Mutating a helical minibinder against a Nudix hydrolase domain

The starting design was a 67-residue minibinder, two helices joined by a loop, set against a Nudix hydrolase domain-containing protein. All structures and outcomes here were computed from predicted interfaces, and none was measured.

Target sequence: MPDSVTEPTIETKRIYDGKIINVRVDTVRMPSGKSATREIVEHSHAVCIVPVDEGGNVLLVRQYRKPAEEALLEAPAGGVEDGEVSEEAVLRELQEEIGYTAGNLQHLSSFWVAPGWATEFMHAYLATDLTPSRLEADDDENIEVVRLPFDQALAMFKTGEIKDGKTIAAMLLAQPLLLKK

Starting design: MSKEDLDKAEKTLEQLRAAFEALKKADDDDDDGDGEKGRRRRRRKIRLLQLMRIFRRLIRRMRRRMQ

The binder lay across an acidic loop, a helix and a strand of the target, mostly through its own helix 2. Binder I46 rested on target G103 and L105, while L49, M52 and R53 lined the target helix. Binder R56 and R60 formed salt bridges with target E88 and E81, respectively. From helix 1, R17 reached the target loop, and F20 and K24 met target E87.

Trial 1 was R17K, replacing a helix 1 arginine that hydrogen-bonded to the backbone of target G83. For this variant, predicted binding stayed about the same. K17 lacked that bond but leaned on target V85, and binder R42 settled against target N104. Lysine keeps a positive charge near the acidic loop, which may have been enough. The starting design was retained.

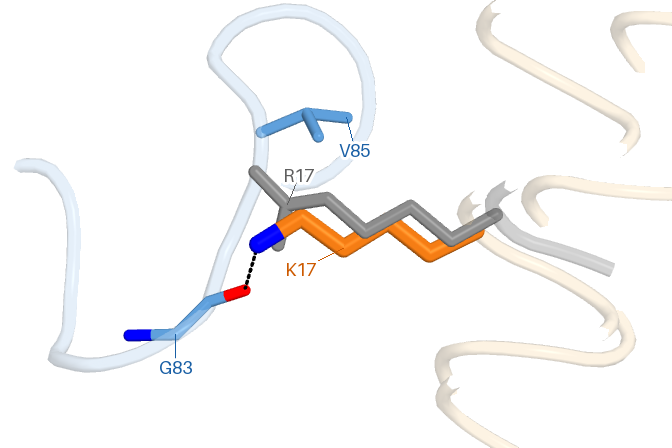
R17K beside target G83 and V85, with the old side chain in gray, the new one in orange and target residues in blue. These views use one predicted model apiece and draw its polar contacts as dashes; the text counts only contacts that most of the models share.

Trial 2, Q50W, changed a helix 2 glutamine that only grazed target L91 and T101. The binder bearing Q50W was predicted to perform much like the starting design. W50 lay against target Q95 and T101 and hydrogen-bonded to T101, while binder R17 picked up target V85. The added contacts brought no clear benefit, and the mutation was not kept.

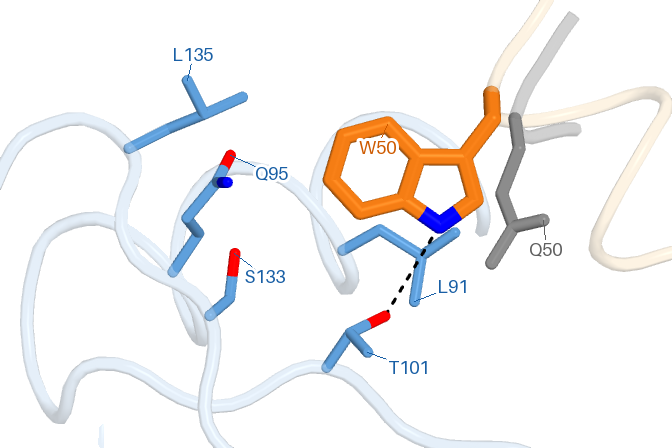
Q50W with target L91, Q95, T101, S133 and L135.

Trial 3 was R42M, at a helix 2 arginine that just brushed target N104. Should the binder carry R42M, its affinity would be expected to rise. M42 packed against N104 in the target strand. A flexible, uncharged side chain may settle there more easily than arginine, whose charged tip is costly to remove from water. This became the best design so far.

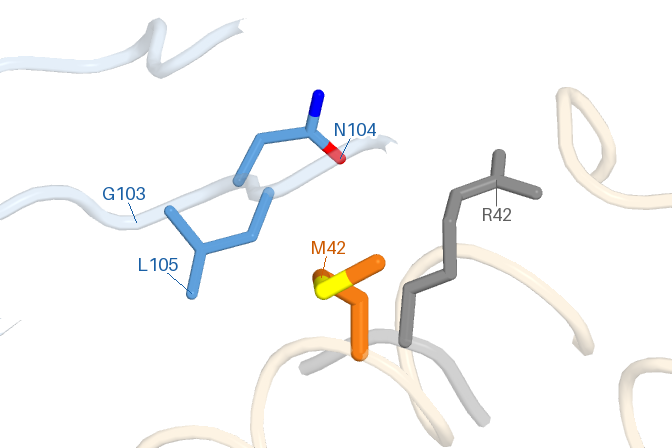
R42M with target G103, N104 and L105.

Trial 4 added E4A to the R42M design, at a helix 1 position without lasting target contact. On a quick pass, E4A seemed neutral for predicted binding. The alanine did not engage the target either, which probably explains the result, and it was set aside.

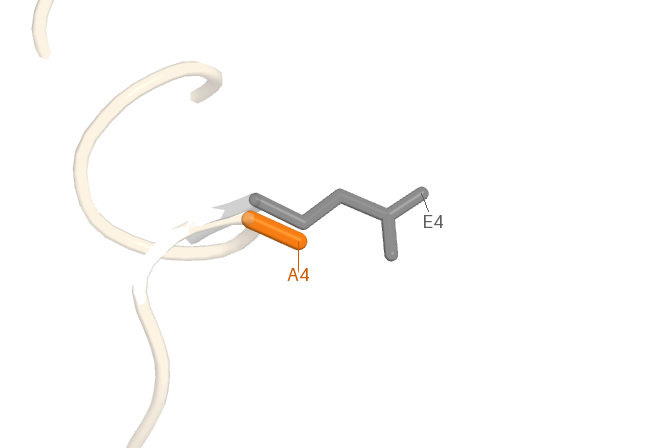
E4A, with no target residue near enough to draw.

Trial 5, R17L, removed the arginine that now both bonded to the target G83 backbone and rested on V85. For this variant, predicted binding deteriorated sharply. The binder could not be placed reliably, so no new contacts could be read. Since lysine had been tolerated, the likely problem was the loss of a long, positive side chain beside the acidic loop. R17 stayed.

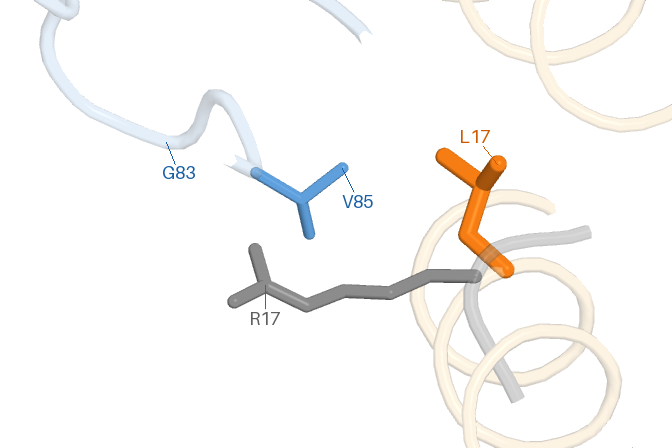
R17L laid onto the earlier design's pose, with target G83 and V85.

Trial 6 was L49M, at a helix 2 leucine nestled against target E87, E88 and L91. The binder bearing L49M was predicted to fall far short of the best design so far. Its position on the target was uncertain. Both residues are hydrophobic, so shape may be the issue: branched leucine could fit this patch in a way that the longer, floppier methionine cannot. L49 was kept.

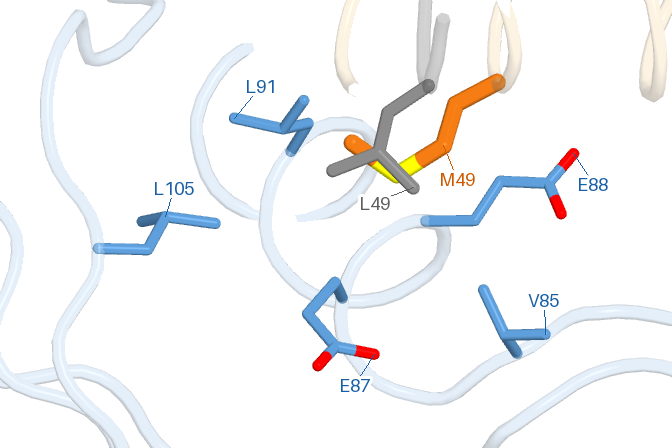
L49M with target V85, E87, E88, L91 and L105.

Trial 7 was R56A. This helix 2 arginine hydrogen-bonded to the target G83 backbone, lay against G83 and E84, and formed a salt bridge with E88. With R56A, the binder's affinity was expected to fall steeply. No dependable binding arrangement emerged. Alanine has neither the reach nor the charge to link the target's loop and helix, which probably accounts for the drop. The mutation was discarded.

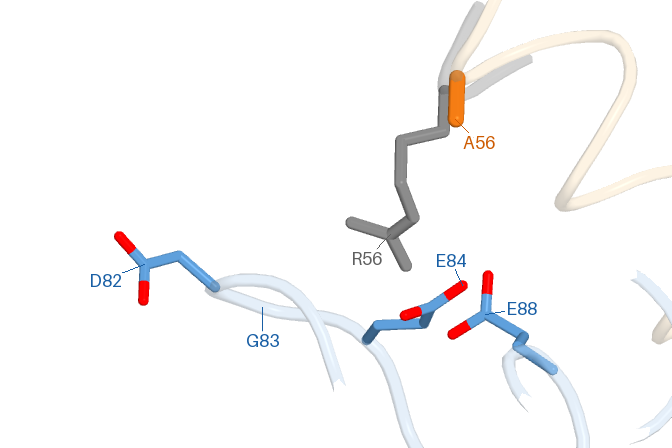
R56A with target D82, G83, E84 and E88.

Trial 8, R56Y, replaced the same arginine at target G83, E84 and E88 with an aromatic residue. A quick look at the prediction suggested that R56Y hurt binding badly. Again the model gave no trustworthy placement. Bulk and a hydroxyl group apparently could not stand in for a flexible, charged hydrogen-bond donor, and the R42M design remained the best so far.

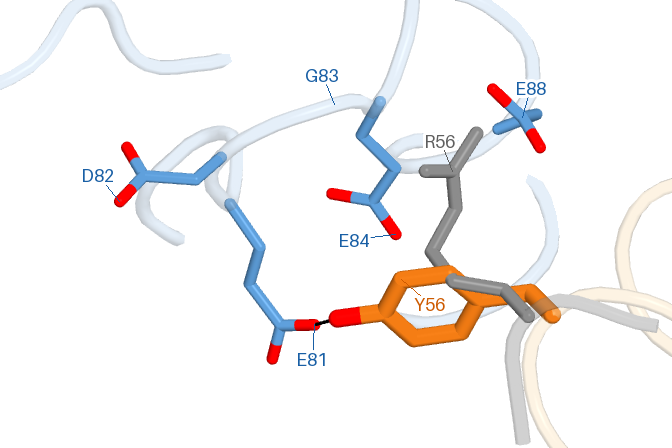
R56Y with target E81, D82, G83, E84 and E88.

Trial 9 was R53I, at a helix 2 arginine that rested on target R92 and hydrogen-bonded to Q95. For the R53I variant, predicted binding improved greatly. I53 packed against target E88, L91 and R92. Binder I46 also reached target L91, and binder R57 gained a salt bridge with target E96 and contact with L135.

Isoleucine probably suits the nonpolar surface formed by target L91 and the carbon stems of its charged neighbors. The mutation also removed a positive charge beside target R92, which may have let helix 2 seat better. These contributions could not be separated. The binder with R42M and R53I became the best design so far.

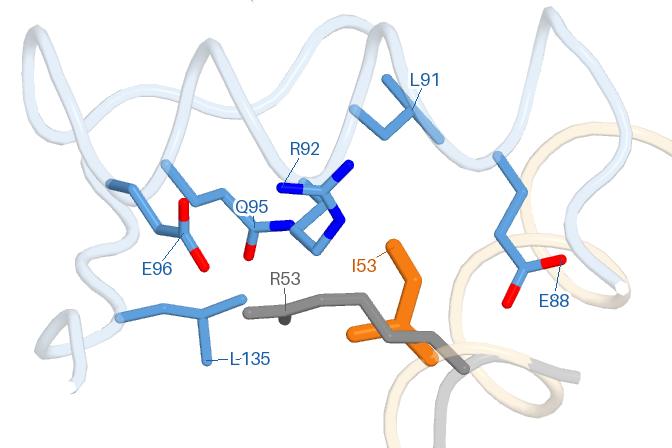
R53I with target E88, L91, R92, Q95, E96 and L135.

Trial 10, D32N, neutralized an aspartate in the binder's loop that had no steady hold on the target. The binder bearing D32N performed like the best design so far in the prediction. N32 made no lasting contact either, so this charge seemed to matter little. The mutation was not carried forward.

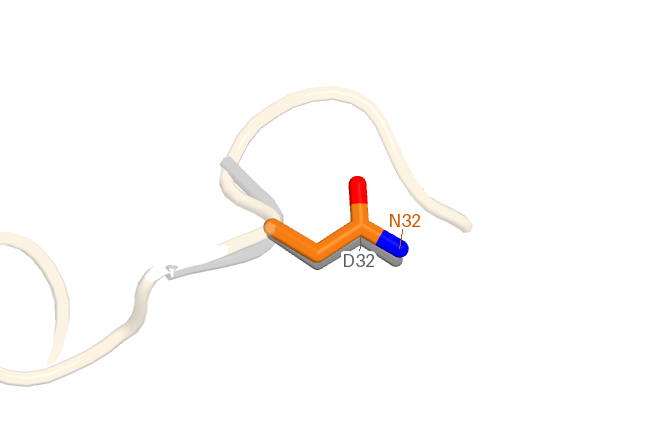
D32N, with no target residue within drawing distance.

Trial 11 was D27Y, at a helix 1 aspartate with no persistent target contact. Were the binder to carry D27Y, its computed affinity would fall a long way. Y27 did not engage the target. Elsewhere, binder R17 lost target V85 and binder F20 lost V85 and E87, while binder K45 gained a salt bridge with E87. The effect looked indirect, perhaps a shift in how helix 1 sat, though the contacts do not show why tyrosine would cause one. D27 stayed.

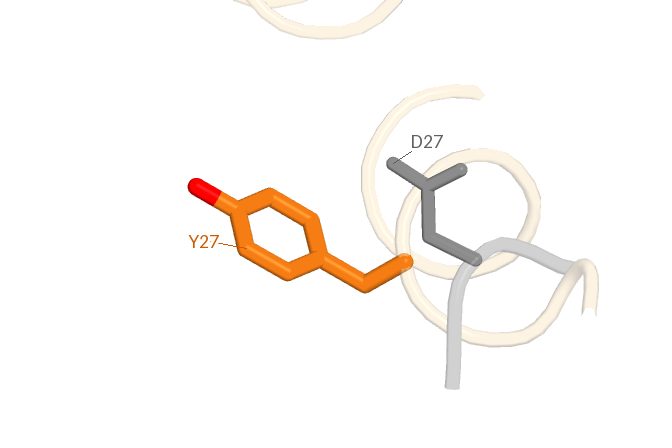
D27Y with the old binder laid onto the new pose and no target residue close enough to draw.

Trial 12, R56V, put a short, branched residue in place of the arginine contacting target G83, E84 and E88. At a glance, R56V seemed very damaging to predicted binding. V56 only skimmed E88. Binder R17 left target V85 to lie against G83 and form a salt bridge with E88, and binder I53 lost its contact with E88. R17 evidently could not compensate. As with alanine and tyrosine, the likely cause was losing arginine's combination of reach, charge and hydrogen bonding. R56 was retained.

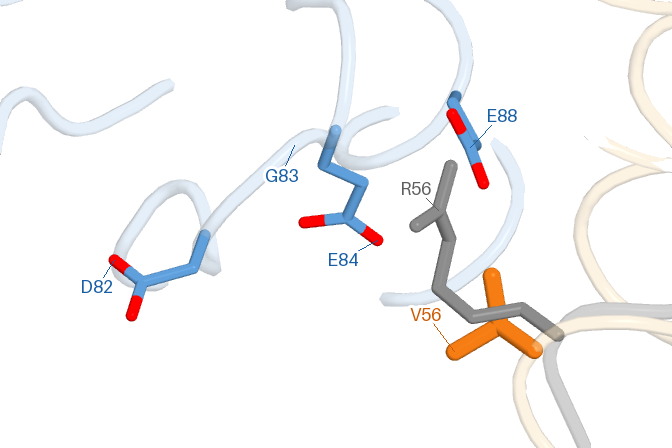
R56V with target D82, G83, E84 and E88.

Trial 13 was R40A, at a helix 2 arginine that did not consistently touch the target. For this variant, modelled binding persisted about unchanged. A40 also lay outside the interface, suggesting that not every positive charge helps against this acidic site. The mutation was left out.

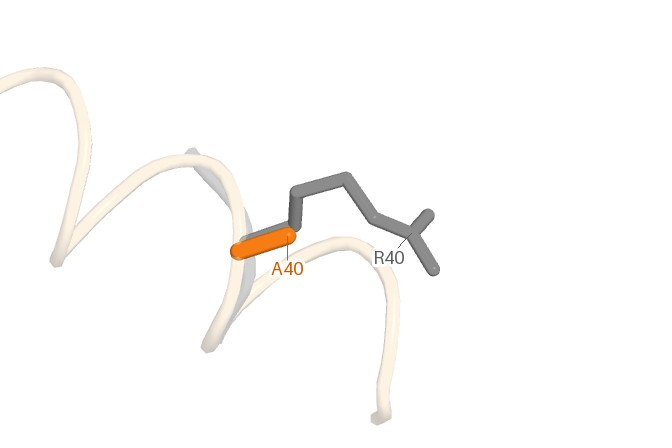
R40A, with no target residue near enough to show.

Trial 14, D31P, changed a binder loop residue with no regular partner on the target. The binder bearing D31P was predicted to roughly match the best design so far. P31 found no partner either. The loop apparently accepted proline's restricted backbone without benefiting, and D31 stayed.

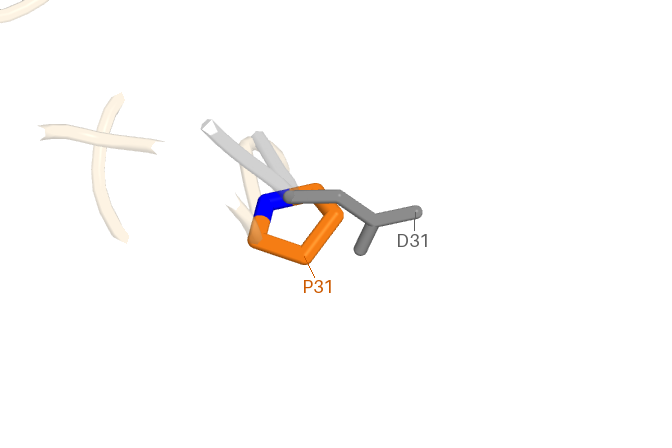
D31P, with no target residue in drawing range.

Trial 15 repeated R17K, now alongside R42M and R53I, where the arginine bonded to the target G83 backbone and touched V85. Should this binder carry R17K, its affinity would be expected to hold about steady. K17 preserved both interactions. Lysine had now been tolerated with and without the backbone bond, pointing to length and positive charge as the likely requirements. The mutation was not adopted.

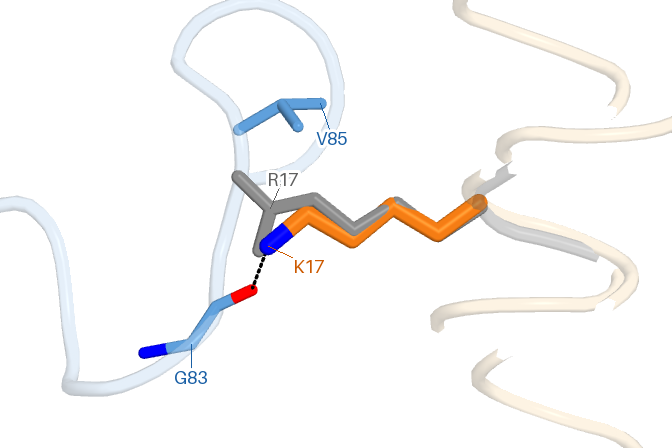
R17K with target G83 and V85.

Trial 16 was A19E, at a helix 1 alanine without stable target contact. A quick pass suggested that A19E was neutral for modelled binding. E19 also stayed out of the interface, probably sparing it repulsion from the target's glutamates. It was not kept.

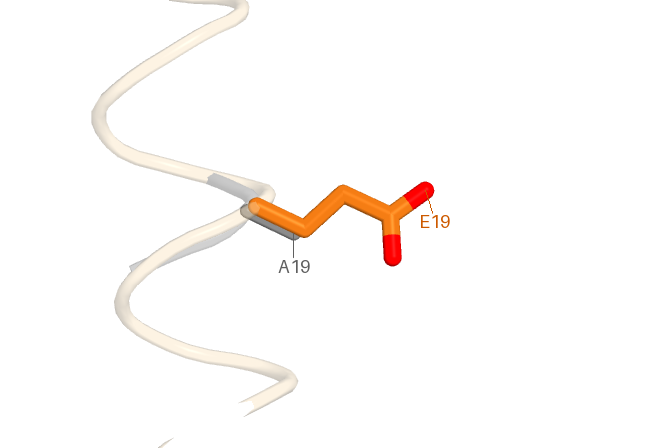
A19E, with no target residue close enough to show.

The best design overall carried R42M and R53I. It was predicted to bind far better than the starting design, and its interface was modelled with confidence.

Final design: MSKEDLDKAEKTLEQLRAAFEALKKADDDDDDGDGEKGRRRMRRKIRLLQLMIIFRRLIRRMRRRMQ

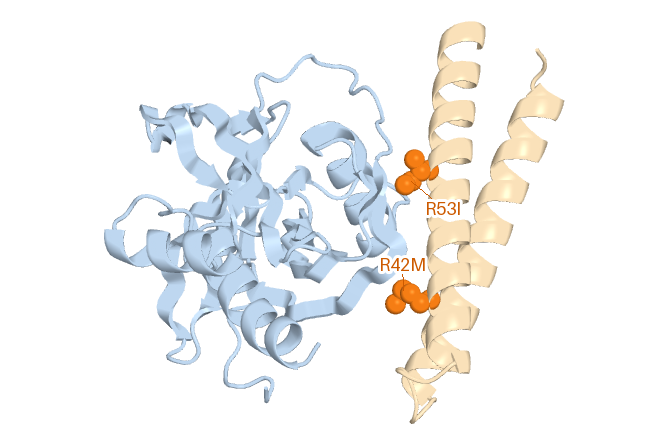
The whole final complex, with the target in pale blue, the binder in pale orange and the R42M and R53I side chains as orange spheres.

The predictions favored a binder with nonpolar packing along the target's helix and strand, bordered by positive residues that reach its glutamates. On the binder, that meant leucine at 49 and isoleucine at 53 against target E88 and L91, and methionine at 42 against target N104. At the acidic loop, they favored arginine at 56, linking the target G83 backbone to E88, and arginine or lysine at 17. Binder F20, I46 and M52 added packing. Binder K24, R57 and R60 paired with target E87, E96 and E81, respectively, and R57 also bonded to the target E136 backbone, though none of these supporting positions was mutated.

The predictions argued against alanine, valine or tyrosine at binder position 56, leucine at 17, and even the conservative methionine at 49. Extra bulk at 50 brought no clear gain. Mutations outside the interface were mostly neutral, but tyrosine at 27 was strongly disfavored, so a position without target contacts should not be assumed free to change.